Mutational analysis of a minibinder against a streptococcal DUF961 domain-containing protein

Target sequence: MAKIGLNFGEKIQIADKEYRTFNDGLDVNVLLGDLTWRRYEEPVQFTEDDTTQPADRFGRYPQKPTGEVKWNDIAVFSTAQNETIFVSITDMPSYAIEDLGLKLGDPIELSDIVVTWSNVSGGMFKIFASSVKKKGSSTIGNTPKQESPKDNK

Starting 90-residue binder: QERLRRKGLLFMRVPFEADEDDKEVIDFVVLPLKNGNLSVFIAIKKGVSESRVEKIAEKAKKALPDQDAEEEIEKDEDGHLFILFEIEPQ

Predicted structure:
Amino acid sequence: MAKIGLNFGEKIQIADKEYRTFNDGLDVNVLLGDLTWRRYEEPVQFTEDDTTQPADRFGRYPQKPTGEVKWNDIAVFSTAQNETIFVSITDMPSYAIEDLGLKLGDPIELSDIVVTWSNVSGGMFKIFASSVKKKGSSTIGNTPKQESPKDNK
Amino acid sequence: QERLRRKGLLFMRVPFEADEDDKEVIDFVVLPLKNGNLSVFIAIKKGVSESRVEKIAEKAKKALPDQDAEEEIEKDEDGHLFILFEIEPQ
């Protein structure tokens, strides 16, 4: 009997599309390892047909952004992948990400990571997370040396 | 075998000899599971028949360190077939 702990079939709605996801059997912490900050990439907006331009021979219009952001892309380094990867942050506006003040190489944590696969560009894993924060900003891992020495007041 | 254990890891492409079967495979990677095992995930192009996918699975099984691994074949609504093997790290 197969003891498959991984399933790839559940679809979830993220913004305006459904994405096929791996279930909780995937060990995302092992998959990605420690993560460090690279950069904020860009806000990704919903799009609509640009009917001010001619359609192509198949009736498809160019797409233009609507002004509404569906997620913010960030670049992070994954130690387990030994590579910079992109993560789409769904639940933080750009200013909240910028307000973290992250610098290149800062350790980070992602919340509610979802790994998807699609046939975009001949096969693509796409990673979503609800939020990002600087690692250790809210955890008890730093003993006598608190973050910000004045916080002990 | 050693590569799978060393990577313990992740998006690792398994070498796959170039032939007609390679044209039908989109992705061939290893994914870690919370139960401590590994999943081999293989994504197949649209429209490839189930019988052809079974042949691809048999070829892929020969590349695994555990040739007794049982495969599961899943299909999405877009016509892609997926092969999953669960193997123990060596």

The site centred on a hydrophobic patch of the target formed by Phe8, Phe22, Trp117 and Phe125, which the binder covered with its β-strands. Around it lay the target's N-terminal segment (Ile4 to Leu6), a loop running from Asp24 to Asp27, and the basic residues Lys11 and Arg20. All structures and changes in binding described here were predicted by computation, and none was measured.

In round 1, L10I and F11L were expected to leave binding as it was. Both lay in a binder loop, where position 10 only grazed target Gln81 before and after. Leu11 gave up the phenylalanine's packing against Gln81 and Phe125, suggesting that this ring contributed little. The starting design remained the current lead.

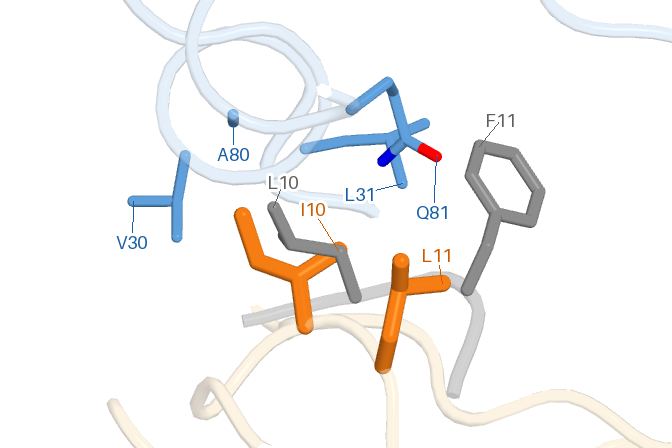
F11L and L10I near target Val30, Leu31, Ala80 and Gln81, with the old binder overlaid on the new pose and old side chains in gray, new ones in orange and target residues in blue. In every panel, a dashed line is a polar contact in that particular model; the text counts only contacts that most of the models share.

In round 2, the binder bearing E70R, E72R, D76T and E86Q was predicted to perform like the current lead and was not kept. On the third strand, Arg72 traded packing on target Ile4 for hydrogen bonds to Asn7 and the Leu6 backbone, Arg70 brushed Lys3, and Thr76 still rested against Arg20. Gln86 lost a hydrogen bond to the target's Gly5 backbone. Gains and losses may have cancelled.

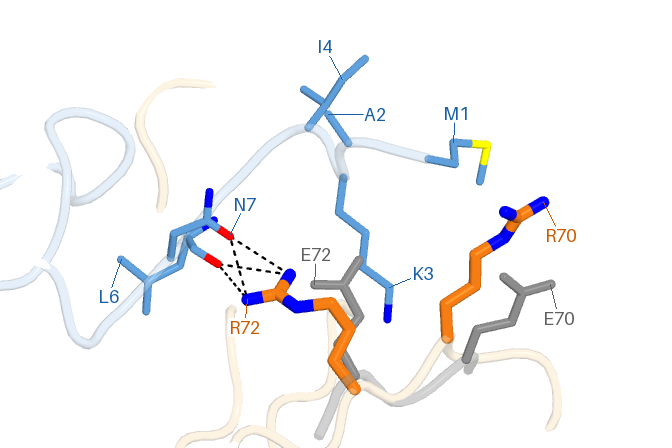
E72R and E70R beside target Met1 to Ile4, Leu6 and Asn7.

In round 3, L31E and E70L greatly weakened predicted binding and were discarded. Binder Leu31, on the first strand, had packed against target Phe22 and Leu26. Glutamate lost both, and the binder adopted a different pose. Since position 70 made no stable contact either way, the likelier cause was the cost of placing a charge against a nonpolar surface.

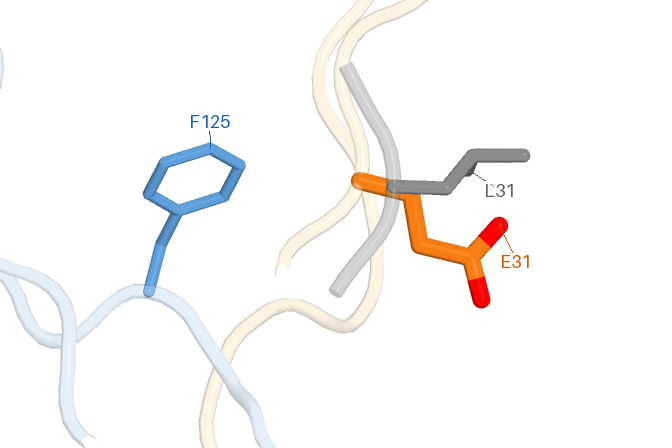
L31E and target Phe125, with the old binder overlaid on the new pose.

In round 4, D27K and A43L were expected to weaken binding and were dropped. Both new side chains lay against target Trp117, but lysine did not retain the aspartate's hydrogen bond to it, and binder Ile26 and Phe41 lost their packing on that ring. The added bulk may have crowded these neighbours away.

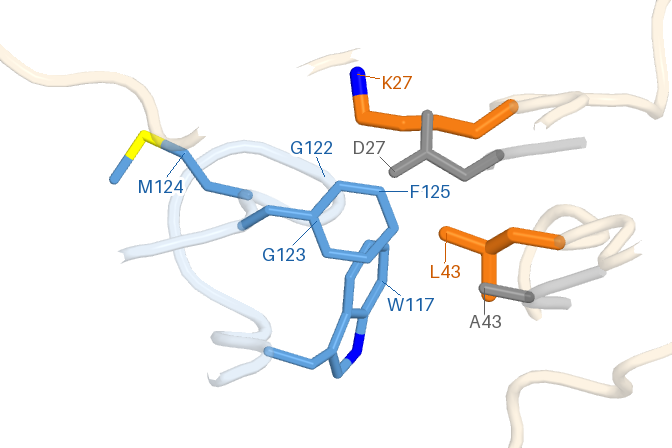
D27K and A43L beside target Trp117 and Gly122 to Phe125.

In round 5, the binder bearing L31F and S39V was predicted to match the current lead, which stayed in place. Phe31 kept target Phe22 and Leu26 and also reached target Leu31 and Phe125, while Val39, on the second strand, packed on Leu6 as serine had. Position 31 apparently accepted a larger hydrophobe, although the extra contact brought no evident benefit.

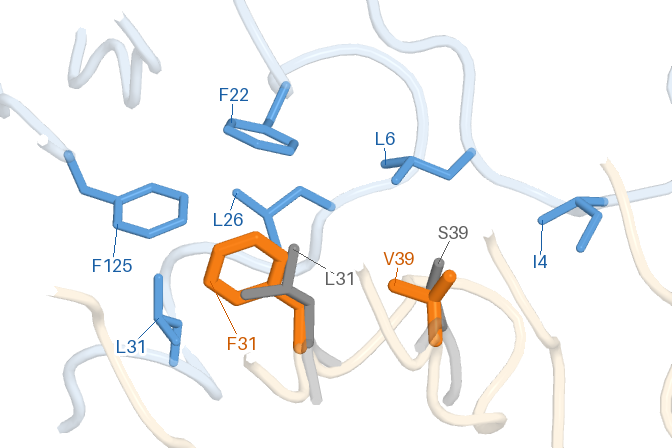
L31F and S39V among target Ile4, Leu6, Phe22, Leu26, Leu31 and Phe125.

In round 6, E70T, E72V, F82Y and F85H had no appreciable effect on predicted binding and were not retained. Thr70 picked up target Ala2 and Ile4, and Val72 stayed on Ile4. On the fourth strand, Tyr82 preserved the aromatic packing against target Phe8 and Trp117, while position 85 remained out of steady contact. The core interactions were thus largely conserved.

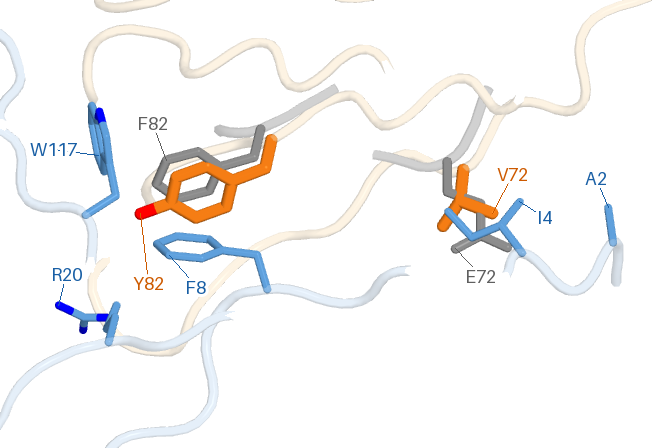
F82Y and E72V with target Ala2, Ile4, Phe8, Arg20 and Trp117.

In round 7, I26T, L33I, S39V and F82Y were expected to improve binding, and the variant became the current lead. Leu33 had packed only on target Leu6, whereas Ile33 also met Gly5 and Gly25. Its β-branched side chain, well suited to a strand, may have fitted closely against the backbone these glycines leave exposed. Thr26 kept target Gly122 but released Trp117, and Val39 and Tyr82 kept their predecessors' partners. Those last two had appeared in neutral rounds, hinting at a role for position 26 or 33, but no mutation was isolated.

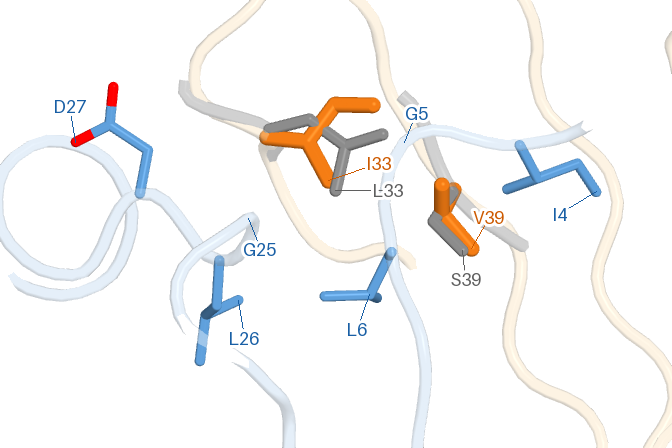
L33I and S39V against target Ile4 to Leu6 and Gly25 to Asp27.

In round 8, the binder bearing E70K and E74L was predicted to perform on a par with the current lead and was set aside. Lys70 loosened the packing on target Ile4, and Leu74 could not replace the glutamate's hydrogen bond to the target's Phe8 backbone. These third-strand contacts seemed dispensable.

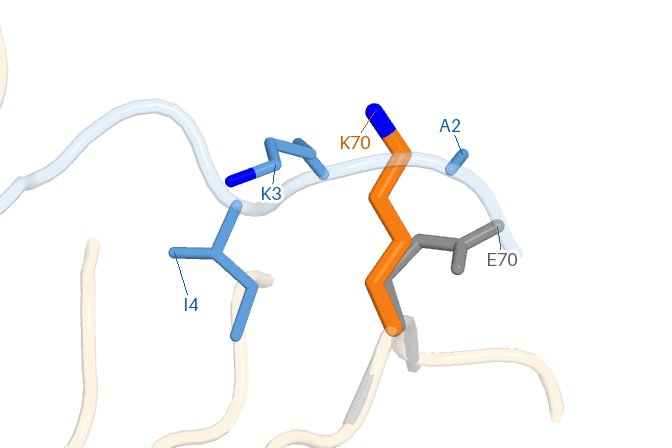
E70K beside target Ala2, Lys3 and Ile4.

In round 9, K34V and E71D weakened predicted binding and were rejected. Binder Lys34, in the loop after the first strand, had lain along target Leu26 and Asp27 and hydrogen-bonded to the Asp24 backbone. Valine kept the main-chain bond to Gly25 but lost Leu26 and Asp24, plausibly because it was short and lacked an amino group. Position 71 gave up only a marginal contact with target Ile4.

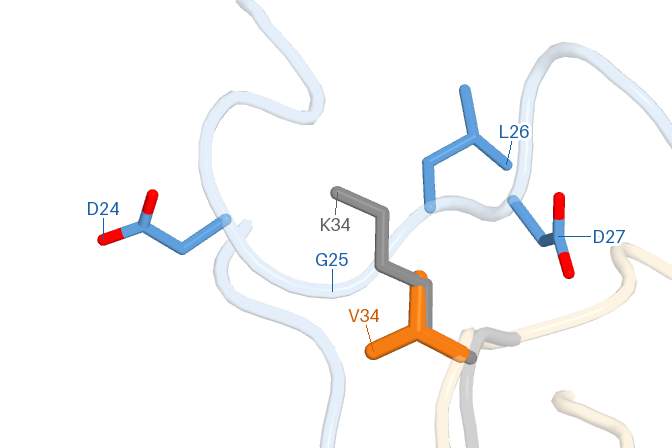
K34V against the target loop from Asp24 to Asp27.

In round 10, I33Y, K34R, E71R and D78L were expected to weaken binding severely and were not carried forward. Tyr33 shifted from target Gly5 and Leu6 towards Leu26, Arg34 hydrogen-bonded to the backbone of Leu26 instead of Asp24, and Arg71 found no steady partner. Leu78 removed a salt bridge from a binder loop to target Arg20. The lost hydrophobic fit and the lost charge pair could both have contributed.

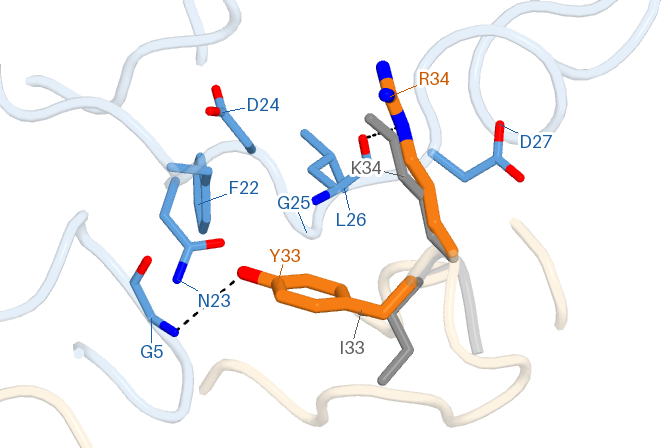
I33Y and K34R near target Gly5 and Phe22 to Asp27.

In round 11, the binder bearing R6S and P32G was predicted to fall far below the current lead and was discarded. It could not be placed reliably on the target, so its contacts were unknown. Binder Arg6 had only skimmed target Gly123 to Phe125, but Pro32 had packed on target Val30 and Leu31 and made a main-chain hydrogen bond with Asp27. Replacing rigid proline with flexible glycine may have undone that anchor.

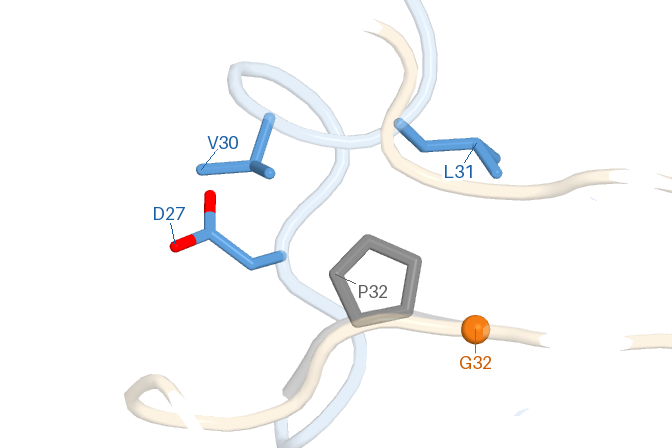
P32G with target Asp27, Val30 and Leu31, the variant overlaid on the earlier design's pose.

In round 12, R5E, V29T, E77T and E86A sharply reduced predicted binding and were dropped. Thr77 exchanged salt bridges with target Lys11 and Arg20 for a hydrogen bond to Lys11, and Thr29 brought a polar side chain against target Phe125. Position 5 had no stable contact, and Ala86 lost the bond to target Gly5. That bond had also been lost in the neutral round 2, making positions 77 and 29 the more plausible causes.

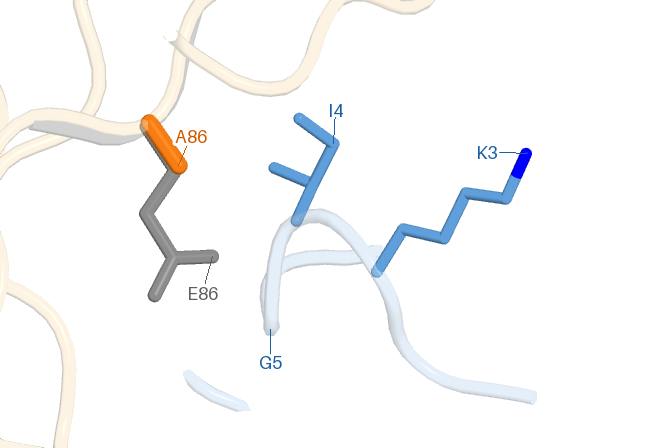
E86A beside target Lys3, Ile4 and Gly5.

In round 13, F11S and F41Y were expected to weaken binding and were not kept. Ser11 swapped packing on target Val30 for a backbone hydrogen bond to Gln81. Tyr41, on the second strand, kept target Phe8 and Phe22 and reached Phe125 but left Trp117, as did binder Ala43. Its hydroxyl may have been poorly accommodated in the aromatic patch, although F11S could have shared responsibility.

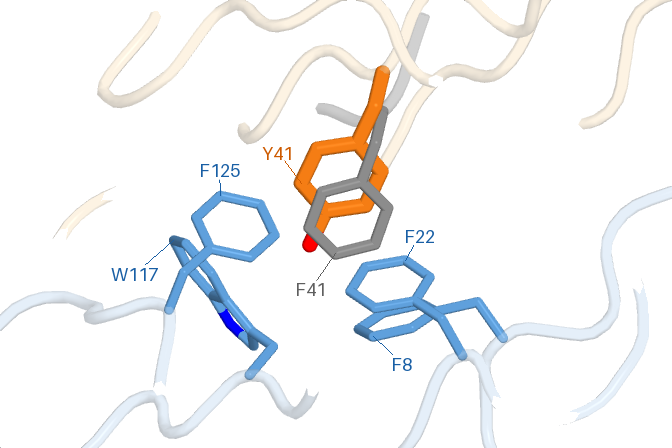
F41Y among target Phe8, Phe22, Trp117 and Phe125.

In round 14, the binder bearing D27A and F41W was predicted to outperform the current lead and replaced it. Trp41 packed against target Phe8, Phe22, Trp117 and Phe125 together. Ala27 gave up the hydrogen bond to Trp117 but still packed on it, and binder Tyr82 gained a hydrogen bond to target Asn119. The broad indole probably filled the patch more completely, and alanine may have made room while removing a nearby charge. Their contributions were not separated.

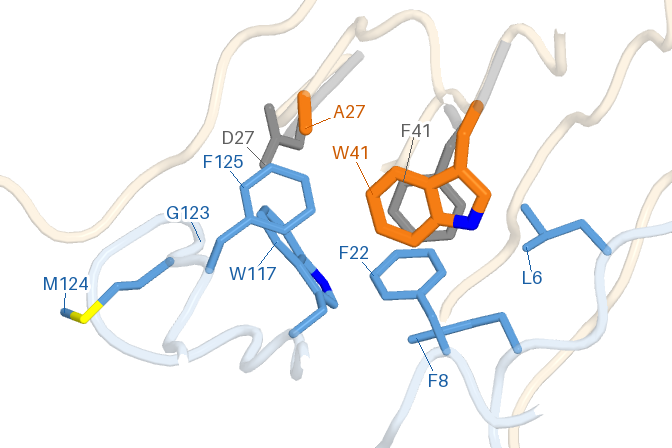
F41W and D27A with target Leu6, Phe8, Phe22, Trp117 and Gly123 to Phe125.

In round 15, E70P and L84M left predicted binding essentially unchanged and were not adopted. Pro70 packed on target Ala2 instead of Ile4, and Met84 touched Ile4 more lightly than leucine had. The target's N-terminal residues again seemed tolerant of different partners.

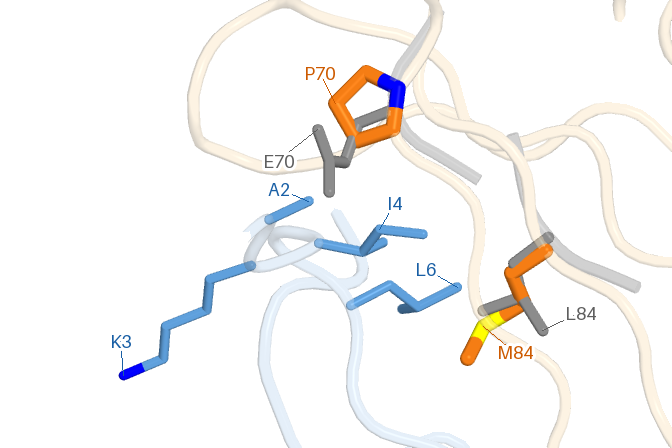
E70P and L84M near target Ala2, Lys3, Ile4 and Leu6.

In round 16, K7V, F11M, Y82I and F85L were expected to weaken binding and were rejected. In the binder's N-terminal loop, Val7 moved from target Met124 to Phe125, Lys126 and Ile127, while Met11 lost target Leu31 and Gln81. Position 85 had little contact to lose. Ile82 still packed on target Phe8 and Trp117 but lacked the hydrogen bond to Asn119, and binder Asp76 parted from target Arg20. These losses may have outweighed the new packing.

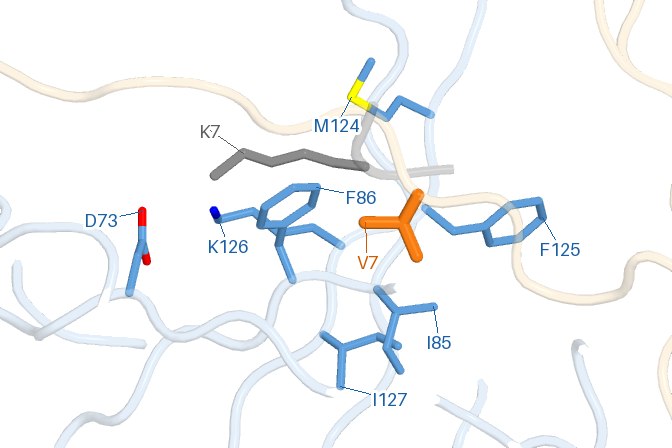
K7V with target Asp73, Ile85, Phe86 and Met124 to Ile127.

The best design overall came from round 14 and carried I26T, D27A, L33I, S39V, F41W and F82Y. It was predicted to bind far better than the starting design, with a confidently modelled interface.

Final sequence: QERLRRKGLLFMRVPFEADEDDKEVTAFVVLPIKNGNLVVWIAIKKGVSESRVEKIAEKAKKALPDQDAEEEIEKDEDGHLYILFEIEPQ

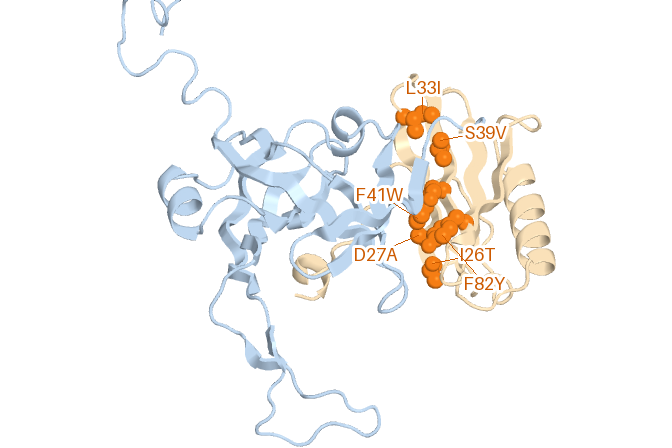
The final complex, with the target in pale blue, the binder in pale orange and side chains differing from the start as orange spheres.

Taken together, and allowing that mutations were always tested in groups, the predictions favored a binder that filled the target's aromatic patch. This called for tryptophan at binder position 41, an aromatic residue such as tyrosine at 82, small residues at 27 and 43 beside target Trp117, and nonpolar residues at 29 and 31. Along the target's Asp24 to Asp27 loop, they favored Pro32, Ile33 and Lys34, and opposite target Lys11 and Arg20 they favored acidic residues at 77 and 78. Positions 70, 72 and 74 tolerated varied chemistry. The changes to avoid, judging from the variants with poorer predicted binding, were charge or hydroxyl groups in the hydrophobic core, bulk beside Trp117, tyrosine at 33, glycine at 32, a short side chain at 34, and removal of those acidic loop residues.